# Side-chain changes in a minibinder against restriction endonuclease subunit S

The target was restriction endonuclease subunit S from *Staphylococcus argenteus*.

Target sequence: MNSLKNIADIRTGYAFKSSEYIYSSKLSVLRTLNISKTSCLIERNNLKFVSNDYINIPKYNKYSLEIFDTLLVTVGGSIGNIGIITESNLPSLQNQNMWRFRTLNSKINNPLIYNIIKM

Starting binder sequence: MDGMTDEELEAKMREVVRVLKRKRRALIRLAARRVREQGVSEENALSEHESIHFYAVQYAISIGEFALSQ

All structures and outcomes described here were predicted by a model, and none was tested experimentally.

## 1. V16L

V16, in the binder's first helix, packed against target L72, T74, I79 and W99. The predicted effect of V16L on binding was strongly favorable, and this variant replaced the starting design as the baseline.

Leucine touched the same residues, while binder I63 gained target I7 and binder L20 lost target G80. Being longer and unbranched at the β-carbon, leucine may have fitted this largely hydrophobic patch better while also favoring the helix.

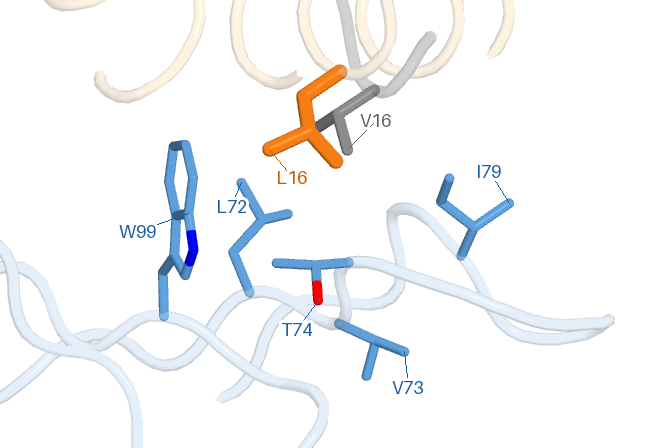
V16L, with the old side chain in gray, the new one in orange, and target L72, T74, I79 and W99 in blue. Dashes in these pictures mark polar contacts in a single prediction; a bond that most other predictions lack is treated as absent in the text.

## 2. L9F and V19Q

In the first helix, binder L9 rested on target W99 and binder V19 on target I79. The takeaway for L9F with V19Q was that predicted binding deteriorated sharply, so the baseline was kept.

The variant could not be placed reliably on the target. Crowding by phenylalanine or loss of hydrophobic packing with glutamine could have been responsible, but the changes were not separated.

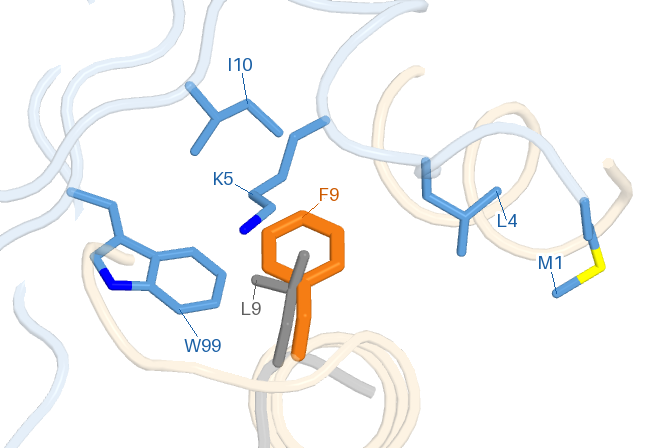
L9F, shown with target L4, I10 and W99.

## 3. Y59L and A67S

In the second helix, binder Y59 grazed target T70, F101, T103 and N110, and binder A67 packed against target L4. As far as modelled binding went, Y59L with A67S was detrimental, and neither change was retained.

L59 only brushed target L112, and S67 made no persistent contact. Losing either the aromatic ring or the small nonpolar contact may account for the decline.

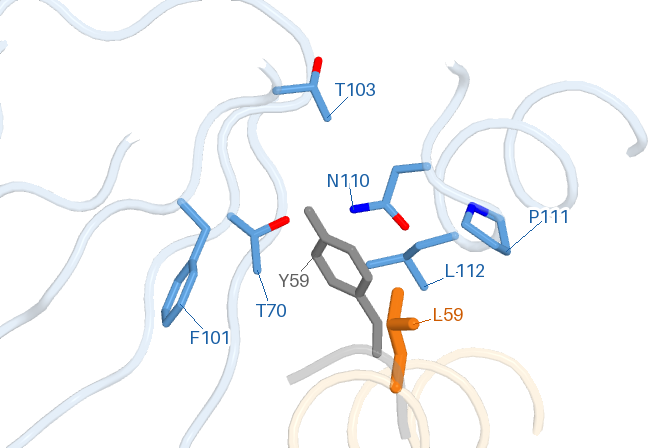
Y59L, shown with target T70, F101, T103 and L112.

## 4. I52L

Binder I52, in the second helix, lay against target M119. According to the model, I52L likely enhanced binding, and it entered the baseline.

Leucine kept that contact and also reached target C40, I84 and I116. The benefit may have come from broader hydrophobic packing or from removing a β-branched residue from the helix.

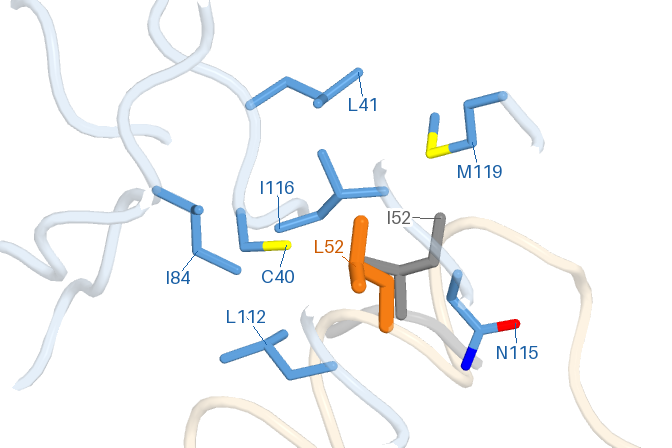
I52L, shown with target C40, I84, I116 and M119.

## 5. L16I

The binder was changed by L16I, where leucine contacted target L72, T74, I79 and W99. What followed was a large impairment of predicted binding, and leucine stayed.

Isoleucine had the same partners. Elsewhere, binder M13 and A67 lost target M1 and binder H53 lost target T38, while binder L20 and V57 gained target G80 and I82, respectively. Because the two isomers are similarly hydrophobic, shape was the likelier cause: isoleucine is β-branched, like the original valine.

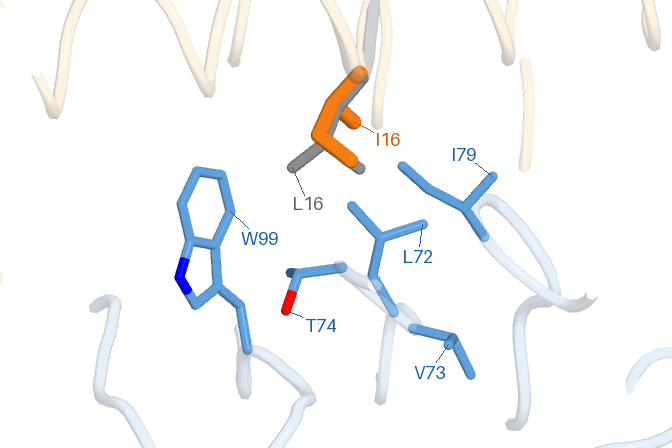
L16I, shown with target L72, T74, I79 and W99.

## 6. K12H

Binder K12, in the first helix, hydrogen-bonded to the backbone of target T74 and lay against target W99. For binding this target, K12H was computed to be highly unfavorable and was discarded.

Histidine preserved the hydrogen bond but packed against T74 instead of W99. Binder M1, E15 and L52 also lost target R11, I79 and M119, respectively. Lysine's long, flexible chain probably mattered because it could reach the backbone while covering the tryptophan.

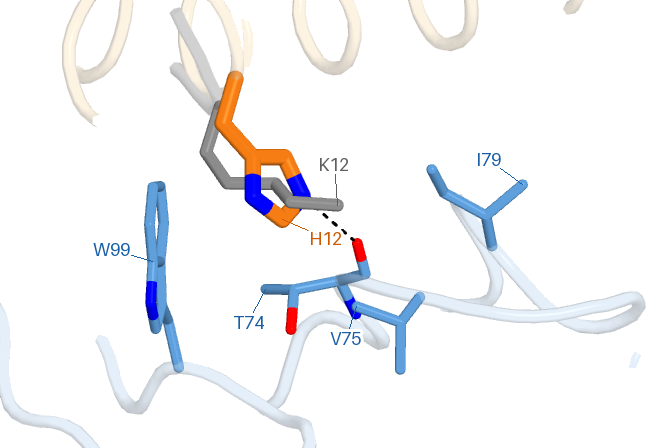
K12H, shown with target T74, I79 and W99.

## 7. K23Q

Further along the first helix, binder K23 touched target G80 and hydrogen-bonded to target N81. The upshot of K23Q was that predicted binding held steady, leaving the baseline unchanged.

Glutamine hydrogen-bonded to the backbone of G80, so one polar interaction may have replaced another. Binder M13 shifted from target M1 to L4, and binder H53 and A67 lost target T38 and M1, respectively.

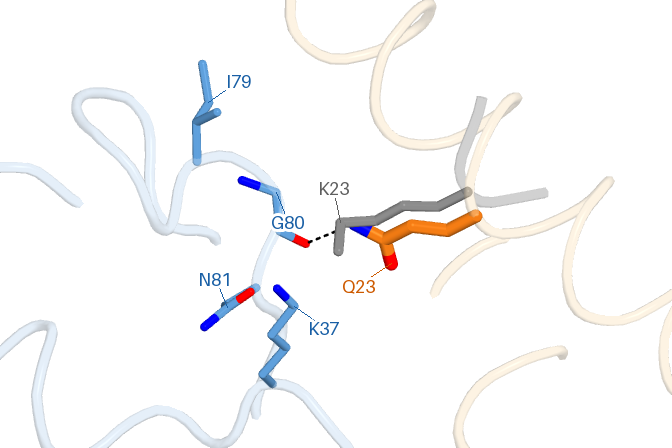
K23Q, shown with target G80 and N81.

## 8. M1L and G64L

Binder M1, in the N-terminal loop, contacted target I10, R11, T12 and W99, whereas binder G64, in the second helix, had no stable partner. In terms of predicted binding, M1L with G64L was highly beneficial, and both changes were carried forward.

L1 retained only target W99, and binder A67 lost target M1, but L64 now packed against target W99 and F101. Covering these aromatic residues and replacing a helical glycine offered a plausible explanation, although neither change was tested alone.

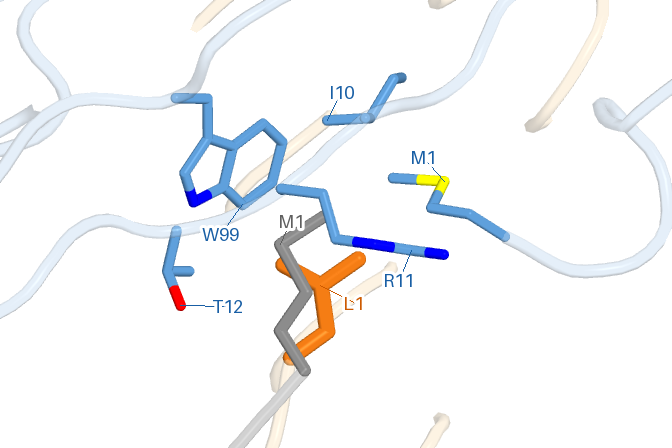
M1L, shown with target I10, R11, T12 and W99.

## 9. F66Y

Binder F66, near the end of the second helix, rested on target I7. The model indicated that F66Y likely had no effect on binding, and it was not adopted.

Tyrosine kept I7 and added target S3, while binder L1 picked up target R11. The shared aromatic ring presumably supplied the useful packing, with little contribution from the hydroxyl.

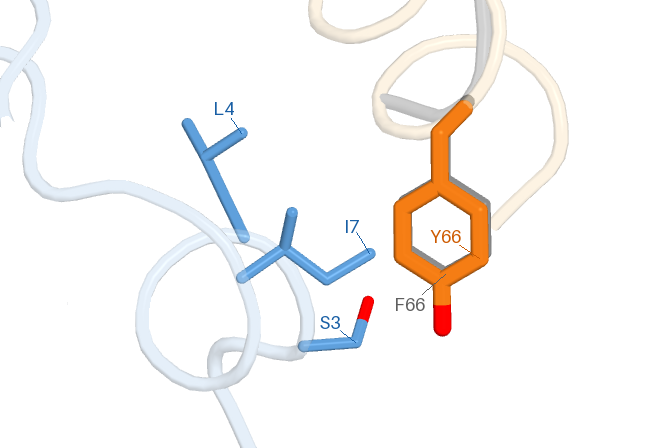
F66Y, shown with target S3, L4 and I7.

## 10. K23I

The change K23I replaced a binder lysine that, in this baseline, packed against target G80. No net effect on predicted binding followed, and lysine was kept.

Isoleucine also touched G80, and binder H53 gained target C40. Together with K23Q, this suggested that position 23 needed neither a charge nor a side-chain hydrogen bond.

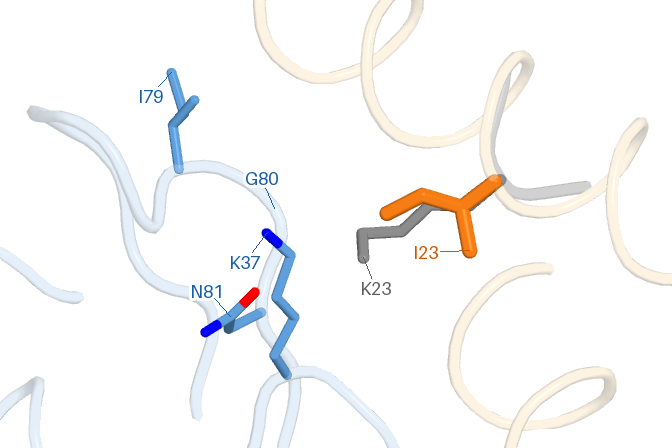
K23I, shown with target K37, G80 and N81.

## 11. Y59F and A67R

Binder Y59 now lay against target T70, F101 and N109, and binder A67 against target L4. The prediction for Y59F with A67R was no appreciable effect on binding, so the baseline stood.

F59 contacted target T70, F101 and T103, while R67 hydrogen-bonded to the backbone of target A8 and touched target I10. Binder H53 and I63 gained target S39 and I10, respectively, and binder Q70 lost target S3. The tyrosine hydroxyl appeared dispensable, though opposing effects could have cancelled.

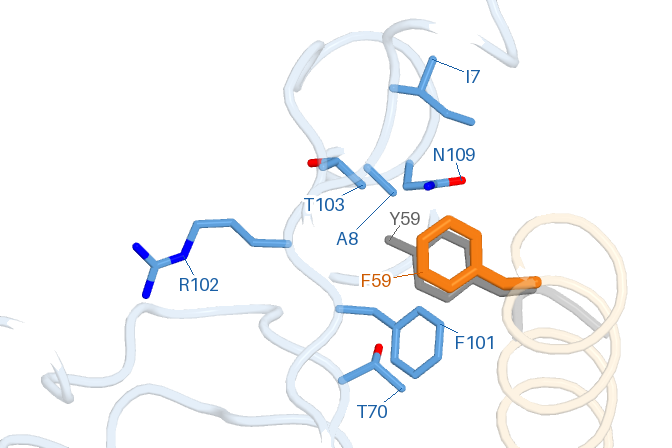
Y59F, shown with target T70, F101, T103 and N109.

## 12. L52I and A60L

Binder L52 packed against target C40, I84 and I116, while binder A60, on the same helix, only skimmed target I82 and F101. The finding for L52I with A60L was that modelled binding stayed level, and neither change was kept.

I52 contacted only target M119, whereas L60 reached target T70, L72, I82 and F101. Binder H53 gained target C40, but binder A56, Y59 and L64 lost target I84, F101 and W99, respectively. Given variant 4, a gain at position 60 may have offset a loss at 52.

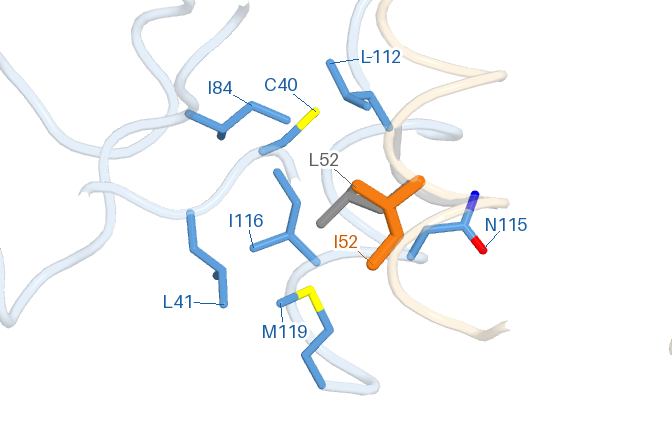
L52I, shown with target C40, I84, I116 and M119.

## 13. L52Y

This variant placed tyrosine at binder position 52, where leucine met target C40, I84 and I116. As for expected binding, L52Y was neutral, and leucine remained.

Tyrosine lay against target N115 and M119 instead. Binder K23 and H53 gained hydrogen bonds to the backbone at target K37 and T38, respectively, and H53 also touched target S39. Leucine's particular contacts therefore seemed replaceable, at least with another large residue lacking a β-branch.

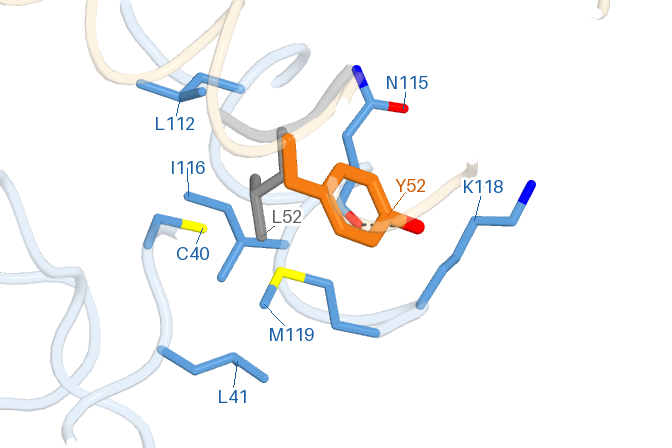
L52Y, shown with target C40, N115, I116 and M119.

## 14. E48D and A67V

In the second helix, binder E48 made marginal contact with target M119, and binder A67 touched target L4. Judging by the model, E48D with A67V likely left binding unaltered, and the pair was not retained.

D48 had no lasting contact, and V67 still rested on L4. Position 48 probably contributed little, and valine apparently served much as alanine had.

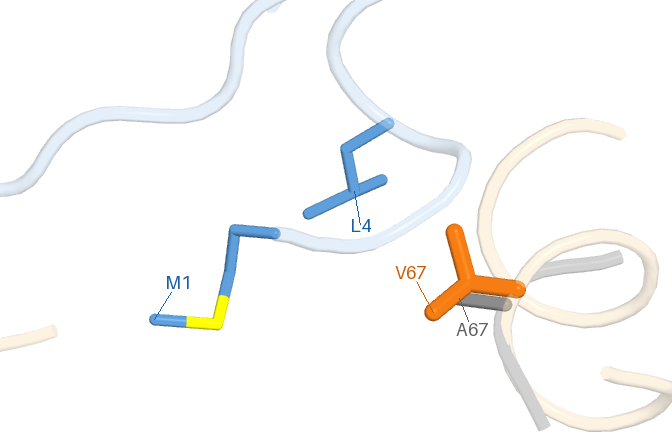
A67V, shown with target M1 and L4.

## 15. L16Q

The binder was altered by L16Q at its contact with target L72, T74, I79 and W99. The predicted consequence was severely impaired binding, and the change was rejected.

Glutamine kept L72, T74 and W99 and hydrogen-bonded to the backbone of target V73, while binder K12 added packing against T74. However, binder Q16 and E15 both lacked contact with I79. The new bond probably could not repay the cost of removing water from an amide in hydrophobic surroundings.

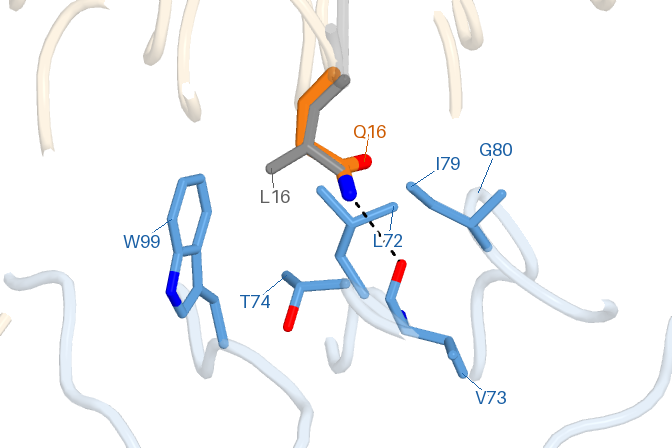
L16Q, shown with target L72, V73, T74, I79 and W99.

## 16. L16I

L16I was repeated on the baseline that now included L1 and L64, with binder L16 still against target L72, T74, I79 and W99. Its computed effect on binding was unfavorable, and leucine was again retained.

Isoleucine kept those partners, and binder L20 and A56 gained target G80 and L112, respectively, so the contacts alone did not explain the decline. The penalty was smaller than in variant 5 but again consistent with a poor fit for β-branching.

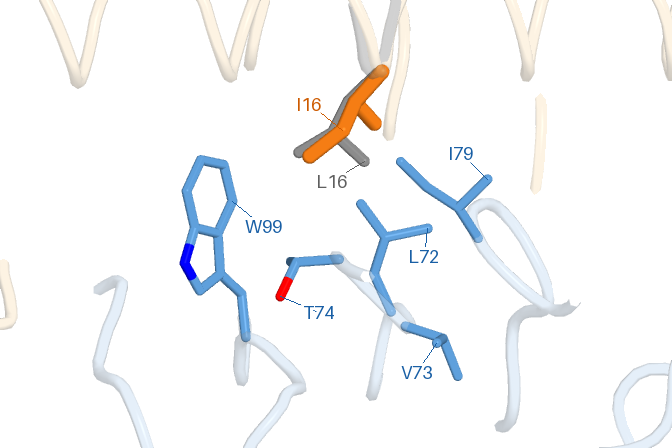
L16I, shown with target L72, V73, T74, I79 and W99.

## 17. E15I

Binder E15, in the first helix, leaned on target I79. The conclusion for E15I was that predicted binding remained about the same, and the baseline was kept.

Isoleucine scarcely reached I79, and binder V19 lost its contact there. Binder K23 gained a hydrogen bond to the backbone of target K37, and binder H53 met target C40. The negative charge at position 15 appeared unnecessary.

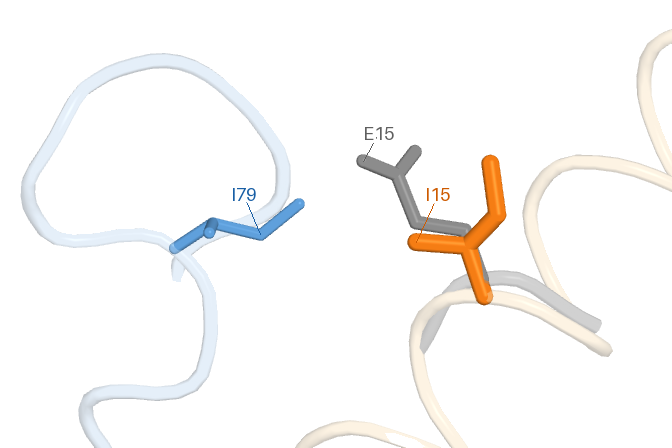
E15I, shown with target I79.

## The resulting design

The best design was variant 8, which carried M1L, V16L, I52L and G64L. It was predicted to bind far better than the starting design, and its interface was modelled with confidence.

Final binder sequence: LDGMTDEELEAKMRELVRVLKRKRRALIRLAARRVREQGVSEENALSEHESLHFYAVQYAISILEFALSQ

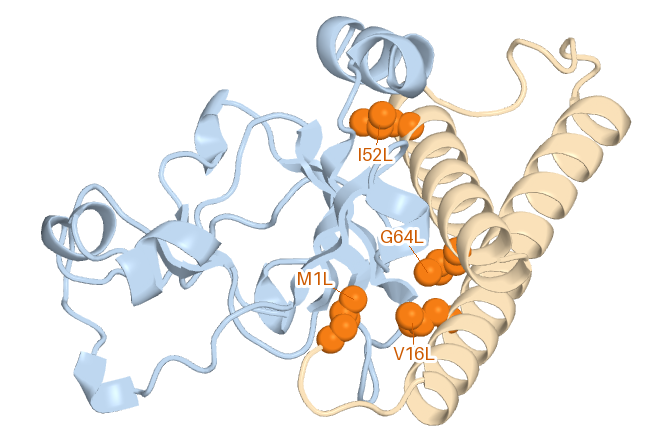
The whole final complex, with the target in pale blue, the binder in pale orange, and the side chains changed by M1L, V16L, I52L and G64L as orange spheres.

## What the target wants from a binder

The predictions favored a largely hydrophobic face spread over two helices. On the first, the clearest preference was for leucine at binder position 16, set against target L72, T74, I79 and W99. Lysine was favored over histidine at binder position 12, where it combined a hydrogen bond to the backbone of target T74 with packing against W99. Binder L9 and M13 also covered that tryptophan, and binder V19 lay against target I79.

On the second helix, the predictions favored leucine at position 52, against target C40, I84 and I116, although tyrosine did about as well through other contacts. Leucine at 64, against target W99 and F101, was part of a large gain shared with M1L. Variants with an aromatic residue at 59, near target F101, or at 66, near target I7, fared similarly with phenylalanine or tyrosine. Binder positions 15 and 23 tolerated changes in charge and polarity, and position 67 accepted valine or arginine within paired changes.

The predictions argued against valine, isoleucine or glutamine at binder position 16, histidine at 12, and isoleucine at 52 without an accompanying change. They also disfavored L9F with V19Q and Y59L with A67S, without resolving which member of each pair was responsible. Added contacts or hydrogen bonds often brought no predicted benefit, and the shape of the nonpolar side chains appeared to matter more.